Client: Here is my target, a flavin reductase from Micromonosporaceae: MSTGRREHLPVRPVWLCRVDAHPWPCGAARVSLMRQYVGDRTSLAVYLAPLMHDAIDLYQLSPDAVPSPAVLWDRFFAWLDVTRRSALF

And the starting minibinder: SEIVRKIKELLERIARVFGKLPPSMPAVQRFREKARVLYVVYDLMVENEKKEFTEEEKRARAGNRKNALKALKEFKKIILKELEELEKLAAAMQ

Here is the predicted structure of the unmutated complex.
Amino acid sequence: MSTGRREHLPVRPVWLCRVDAHPWPCGAARVSLMRQYVGDRTSLAVYLAPLMHDAIDLYQLSPDAVPSPAVLWDRFFAWLDVTRRSALF
Amino acid sequence: SEIVRKIKELLERIARVFGKLPPSMPAVQRFREKARVLYVVYDLMVENEKKEFTEEEKRARAGNRKNALKALKEFKKIILKELEELEKLAAAMQ
Repeated sequence: MSTGRREHLPVRPVWLCRVDAHPWPCGAARVSLMRQYVGDRTSLAVYLAPLMHDAIDLYQLSPDAVPSPAVLWDRFFAWLDVTRRSALF
Repeated sequence: SEIVRKIKELLERIARVFGKLPPSMPAVQRFREKARVLYVVYDLMVENEKKEFTEEEKRARAGNRKNALKALKEFKKIILKELEELEKLAAAMQ
């Protein structure tokens, strides 16, 4: 089944996908990003990092507009199958 | 590499400031999740220094390299700014 030609990009400030209205990164965005960044999870993580930072800053200003930083971390990074490692105590 | 070493030094500063501030502070909680991304990036970069890549993977990495380095530099600036604010707070509390 062919998807539309529009890229699944976030609509700010609500951080929903402009195509399917699911929380971004939506399922289609994740597939597209995984394809673009095949074998290059580092570059993908670096691409997502400032985007998650912007969403976390929005939570500080409008906590009703986006979920908490911990939930945002899971939304942006948990699907990448990366280890949650931390030198943090 | 030089990039990996500098990120490691930044992560060590982050660990020290977290040892000086209450974990329940909203600023600490907010910063923790941002800082975790930097650790994930560091761990992936260290892992990649030990890998052999397929030709498809080499092409993707080469195509992404310039933008990834620029984005990493910008993200490190964001982290450093917030870290310096937390370091000032920790010093004021001691």

Where do they meet?

Consultant: The binder's second and third helices lie against a helical target surface that includes Thr42, Val46, His53 and Trp73. Its first and second helices reach the target's tail, Val82 to Phe89. All structures and shifts in binding here are computed, with no measurement to confirm them.

Client: The start is the current lead, then. What about N64V? Asn64, on binder helix 3, touches target Tyr37 and hydrogen-bonds to target Asp40.

Consultant: Predicted binding is reduced, and no reliable pose emerges. Valine cannot make that hydrogen bond, which may be the cost.

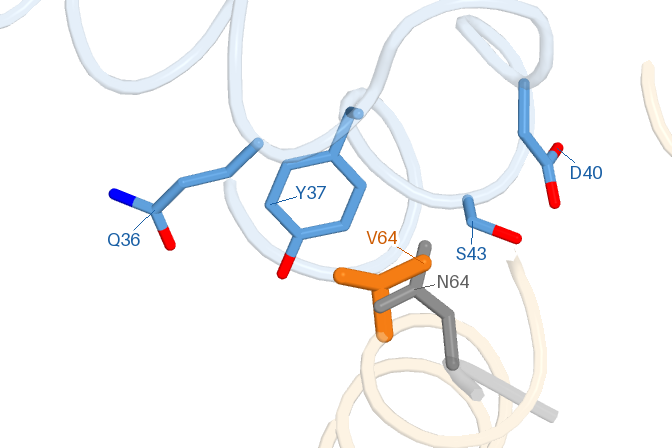
N64V, with the old side chain gray, the new one orange, and target Gln36, Tyr37, Asp40 and Ser43 blue. Only one of the repeated predictions is pictured each time, with dashes for its possible hydrogen bonds; the text goes by what most predictions agree on, which may be fewer bonds.

Client: And I14L, on helix 1? Ile14 has no consistent target contact.

Consultant: It comes out behind in the prediction, with an uncertain placement. The contacts don't explain why.

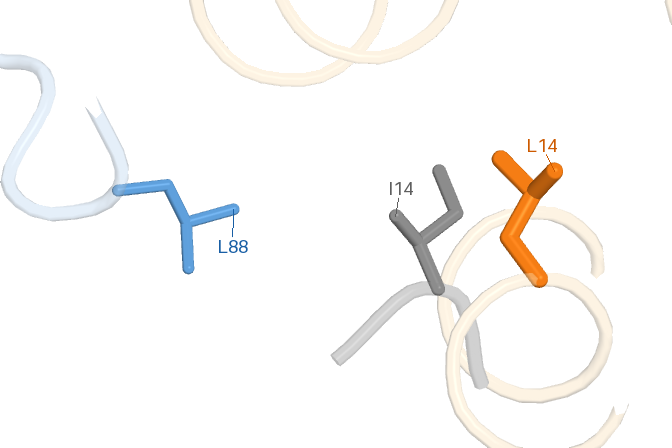
I14L with target Leu88.

Client: Suppose N64H replaces the asparagine beside target Tyr37 and Asp40?

Consultant: Computed binding goes down, and the pose is unsettled. Histidine can donate hydrogen bonds, so asparagine's size and geometry probably matter as well as its polarity.

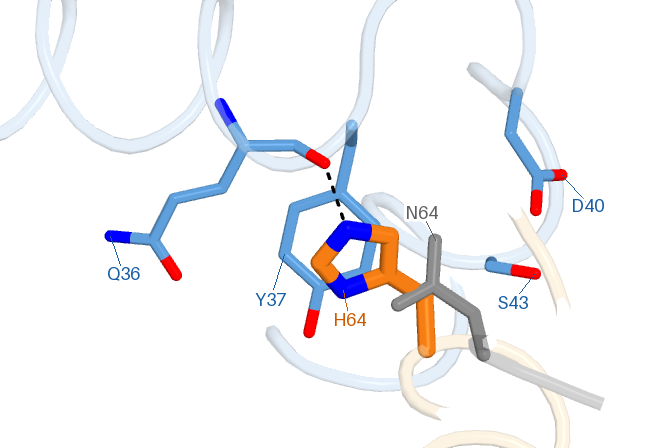
N64H with target Tyr37 and Asp40.

Client: What does A15I do? Ala15, on helix 1, only grazes target Phe89.

Consultant: It is expected to be a weaker binder. There is no dependable pose, but a bulky, branched side chain might crowd this spot.

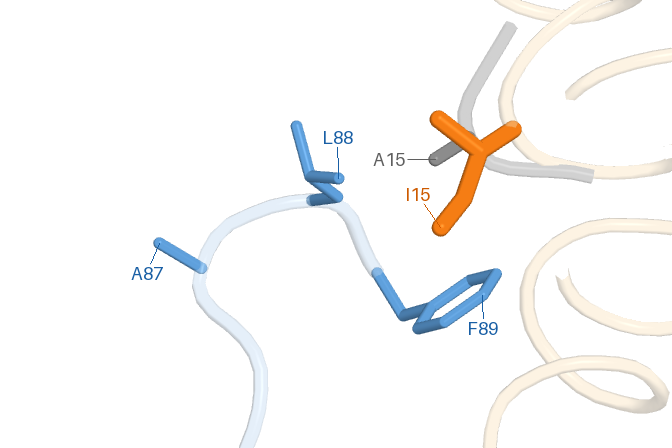
A15I with target Ala87, Leu88 and Phe89.

Client: How about R61D? Arg61, on helix 3, rests against target Asp40.

Consultant: It is inferior by the score. Its placement is unclear, though repulsion between the two aspartates is plausible.

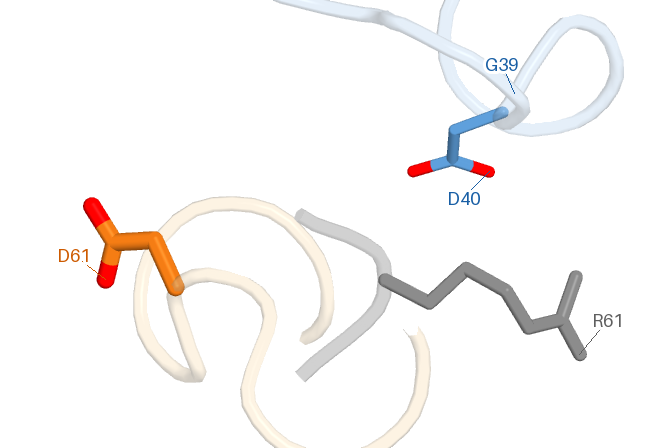
R61D laid onto the earlier design's pose, with target Gly39 and Asp40.

Client: Binder Asp43, on helix 2, forms a salt bridge with target Arg85. What happens with D43Y?

Consultant: Predicted binding is sharply reduced, leaving no trustworthy pose. Tyrosine removes the charge and adds bulk, and either could be responsible.

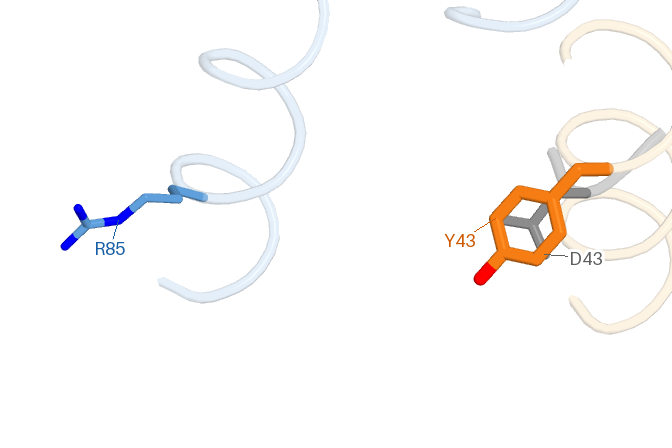
D43Y with target Arg85.

Client: And Y39F? Tyr39, on the same helix, lies along target Arg85, Ser86 and Ala87.

Consultant: It comes out far behind in the prediction and cannot be placed reliably. Only the hydroxyl is removed, suggesting that a polar tip suits this loop.

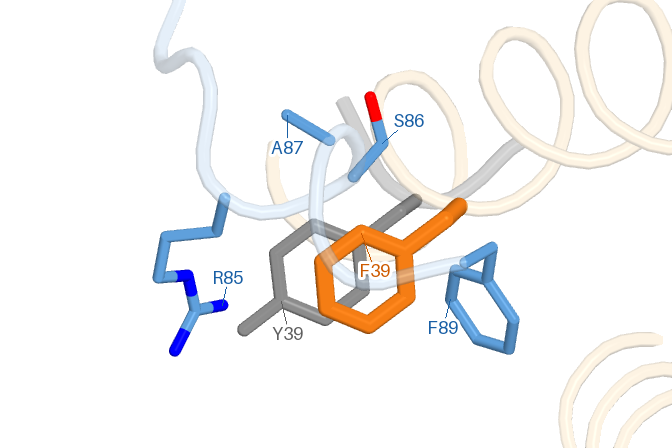
Y39F with target Arg85, Ser86, Ala87 and Phe89.

Client: What of R32M, where the helix 2 arginine touches target Leu88?

Consultant: Computed binding goes down, with the pose in doubt. A hydrophobic chain apparently cannot stand in for arginine's charged end.

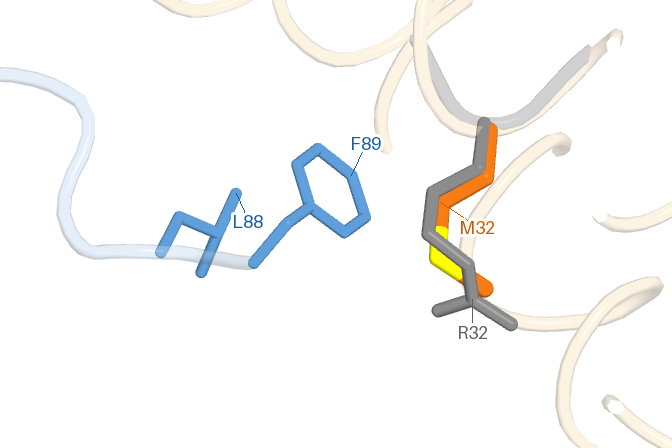
R32M with target Leu88 and Phe89.

Client: Binder Ala71, on helix 3, sits against target Val46. How does A71G fare?

Consultant: Predicted binding is essentially unchanged, so the start remains the current lead. Glycine hardly reaches target Val46, and binder Phe18 and Tyr39 lose contact with target Phe89 and Arg85, respectively. The methyl group seems to contribute little.

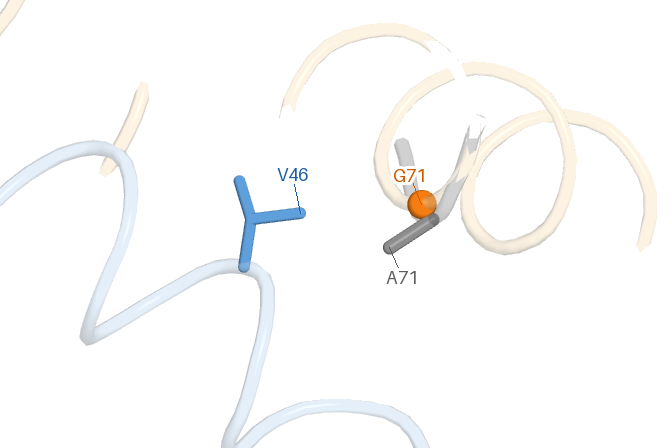
A71G with target Val46.

Client: What if R61V replaces the arginine next to target Asp40?

Consultant: That is expected to be a weaker binder, and its pose is unresolved. Since neutral and acidic replacements both fall behind, arginine's reach and positive charge probably help.

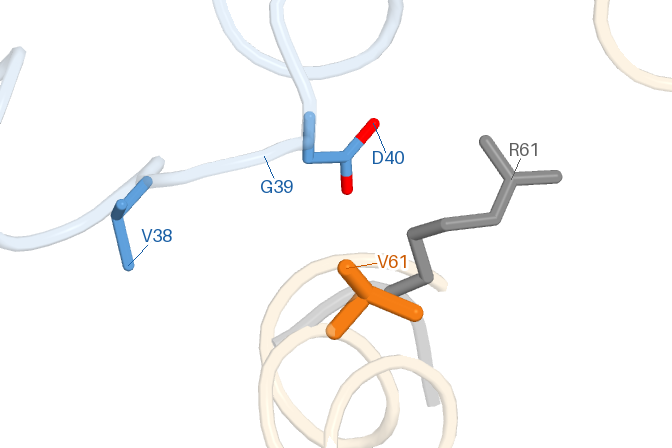
R61V with target Val38, Gly39 and Asp40.

Client: This round has N48D. Asn48, on helix 2, hydrogen-bonds to target Thr42.

Consultant: Predicted binding is improved, making this the current lead. Asp48 still touches target Thr42, though it sits near the like charge of target Asp40. Binder Met45 and Ala68 gain contact with target Val46, and binder Lys51 is no longer close to target Arg41. Better packing or eased repulsion between those positive residues may account for it.

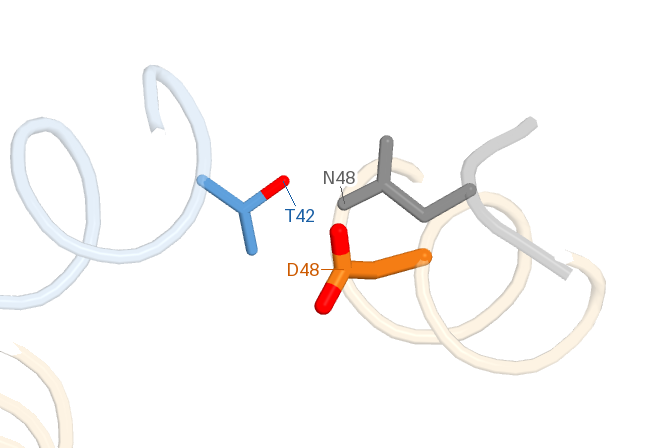
N48D with target Thr42.

Client: With Asp48 kept, what about K34R? Lys34, on helix 2, touches target His53 and Ile56 and forms a salt bridge with target Asp57.

Consultant: It is far inferior by the score. Arginine keeps those contacts and hydrogen-bonds to target His53, while binder Glu82 loses its own bond to that histidine. The larger head may fit poorly, but the contacts don't explain so large a drop.

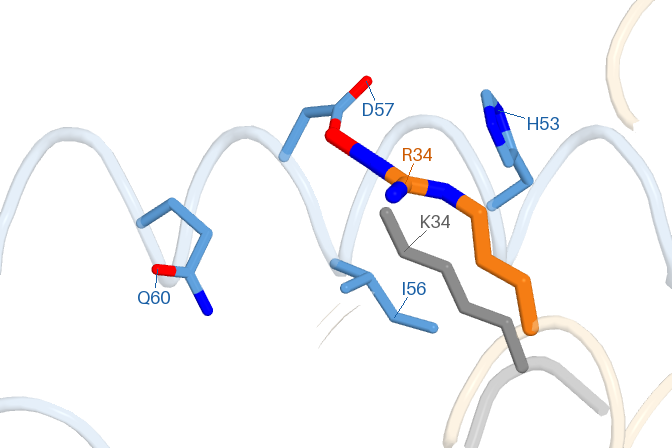
K34R with target His53, Ile56, Asp57 and Gln60.

Client: And V37A? In the current lead, Val37 on helix 2 nestles among target Ala49, Met52, Trp73 and Phe77.

Consultant: It comes out ahead in the prediction and is carried forward. Ala37 keeps only target Ala49 and Phe77, but binder Arg30 gains contact with target Ile56 and Pro69 and a hydrogen bond to target Gln60. Although some other contacts go, the smaller side chain may let the helix settle better.

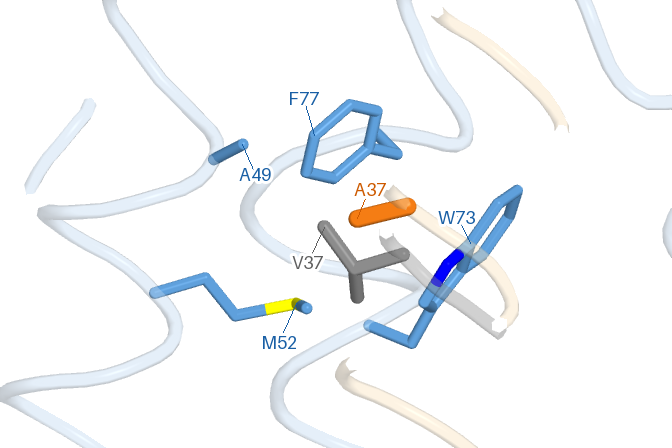
V37A with target Ala49, Met52, Trp73 and Phe77.

Client: What happens with E47S on top of that? Glu47, on helix 2, has a salt bridge to target Arg84.

Consultant: Computed binding goes up, and this becomes the current lead. Ser47 makes no lasting target contact, yet binder Leu11 and Ile14 now meet target Phe89, and binder Ala15 meets target Leu88. Releasing the bridge perhaps frees the tail to lie against helix 1.

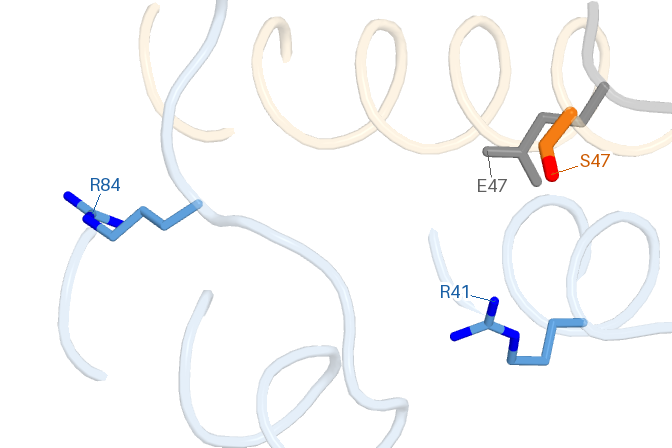
E47S with target Arg41 and Arg84.

Client: How about R36D? Arg36, on helix 2, touches target Trp73 and Arg84, hydrogen-bonding to the latter's backbone despite their like charges.

Consultant: Predicted binding is greatly reduced. Asp36 touches both residues, forms a salt bridge with target Arg84 and bonds to the backbone of target Ala87. However, binder Ile14 and Phe18 lose target Phe89, and binder Ala15 loses target Leu88. The rearranged tail may cost more than the charge pair returns.

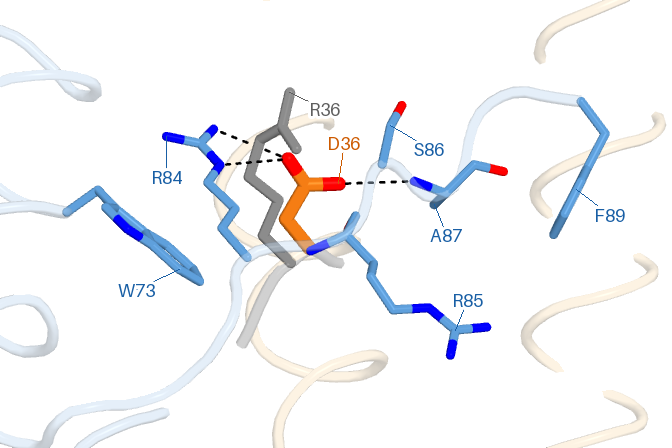
R36D with target Trp73, Arg84, Ala87 and Phe89.

Client: And R36E, replacing that same arginine against target Trp73 and Arg84?

Consultant: It is expected to be a much weaker binder. Glu36 keeps target Trp73 but bonds to the backbone of target Arg85 and Ser86, while binder Leu11 and Ala15 lose tail contacts. Both acids seem to disturb a tail arrangement that arginine supports.

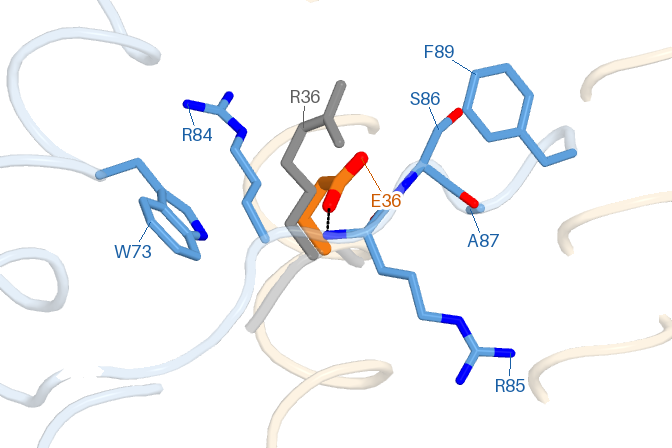
R36E with target Trp73, Arg84, Arg85 and Ser86.

Client: Which design ranks highest overall?

Consultant: The one combining N48D, V37A and E47S, far ahead of the start in the prediction: SEIVRKIKELLERIARVFGKLPPSMPAVQRFREKARALYVVYDLMVSDEKKEFTEEEKRARAGNRKNALKALKEFKKIILKELEELEKLAAAMQ

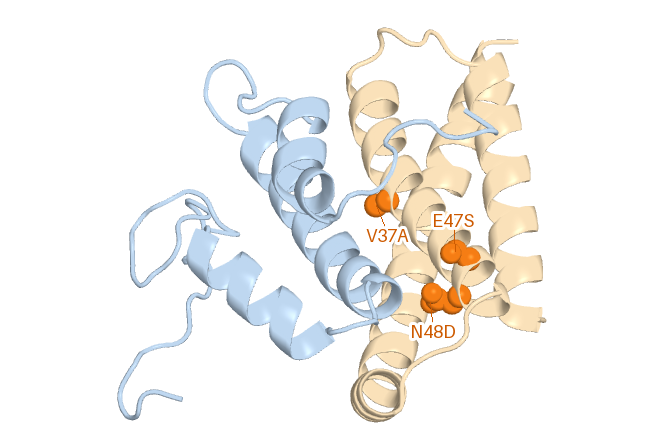
The final complex, with the target pale blue, the binder pale orange, and the side chains changed by V37A, E47S and N48D as orange spheres.

Client: So what does this target want from a binder?

Consultant: On binder helix 2, the predictions favor Lys34 beside target Asp57, Arg36 against target Trp73 and Arg84, and Tyr39 with its hydroxyl along the tail, together with Arg32 and Asp43. They also prefer small Ala37 facing target Phe77, Asp48 at target Thr42, and short, neutral Ser47.

On helix 3, they favor positive Arg61 and compact, polar Asn64 around target Asp40. Hydrophobic residues on helix 1 hold target Leu88 and Phe89 in the model, with binder Ile14 and Ala15 preferred over the alternatives tried.

They argue against acids at binder positions 36 and 61, and against extra bulk at 15, 37 or 43. Avoid assuming that a conservative change is safe or that a salt bridge must help, since K34R, Y39F and R36D all lower predicted binding steeply.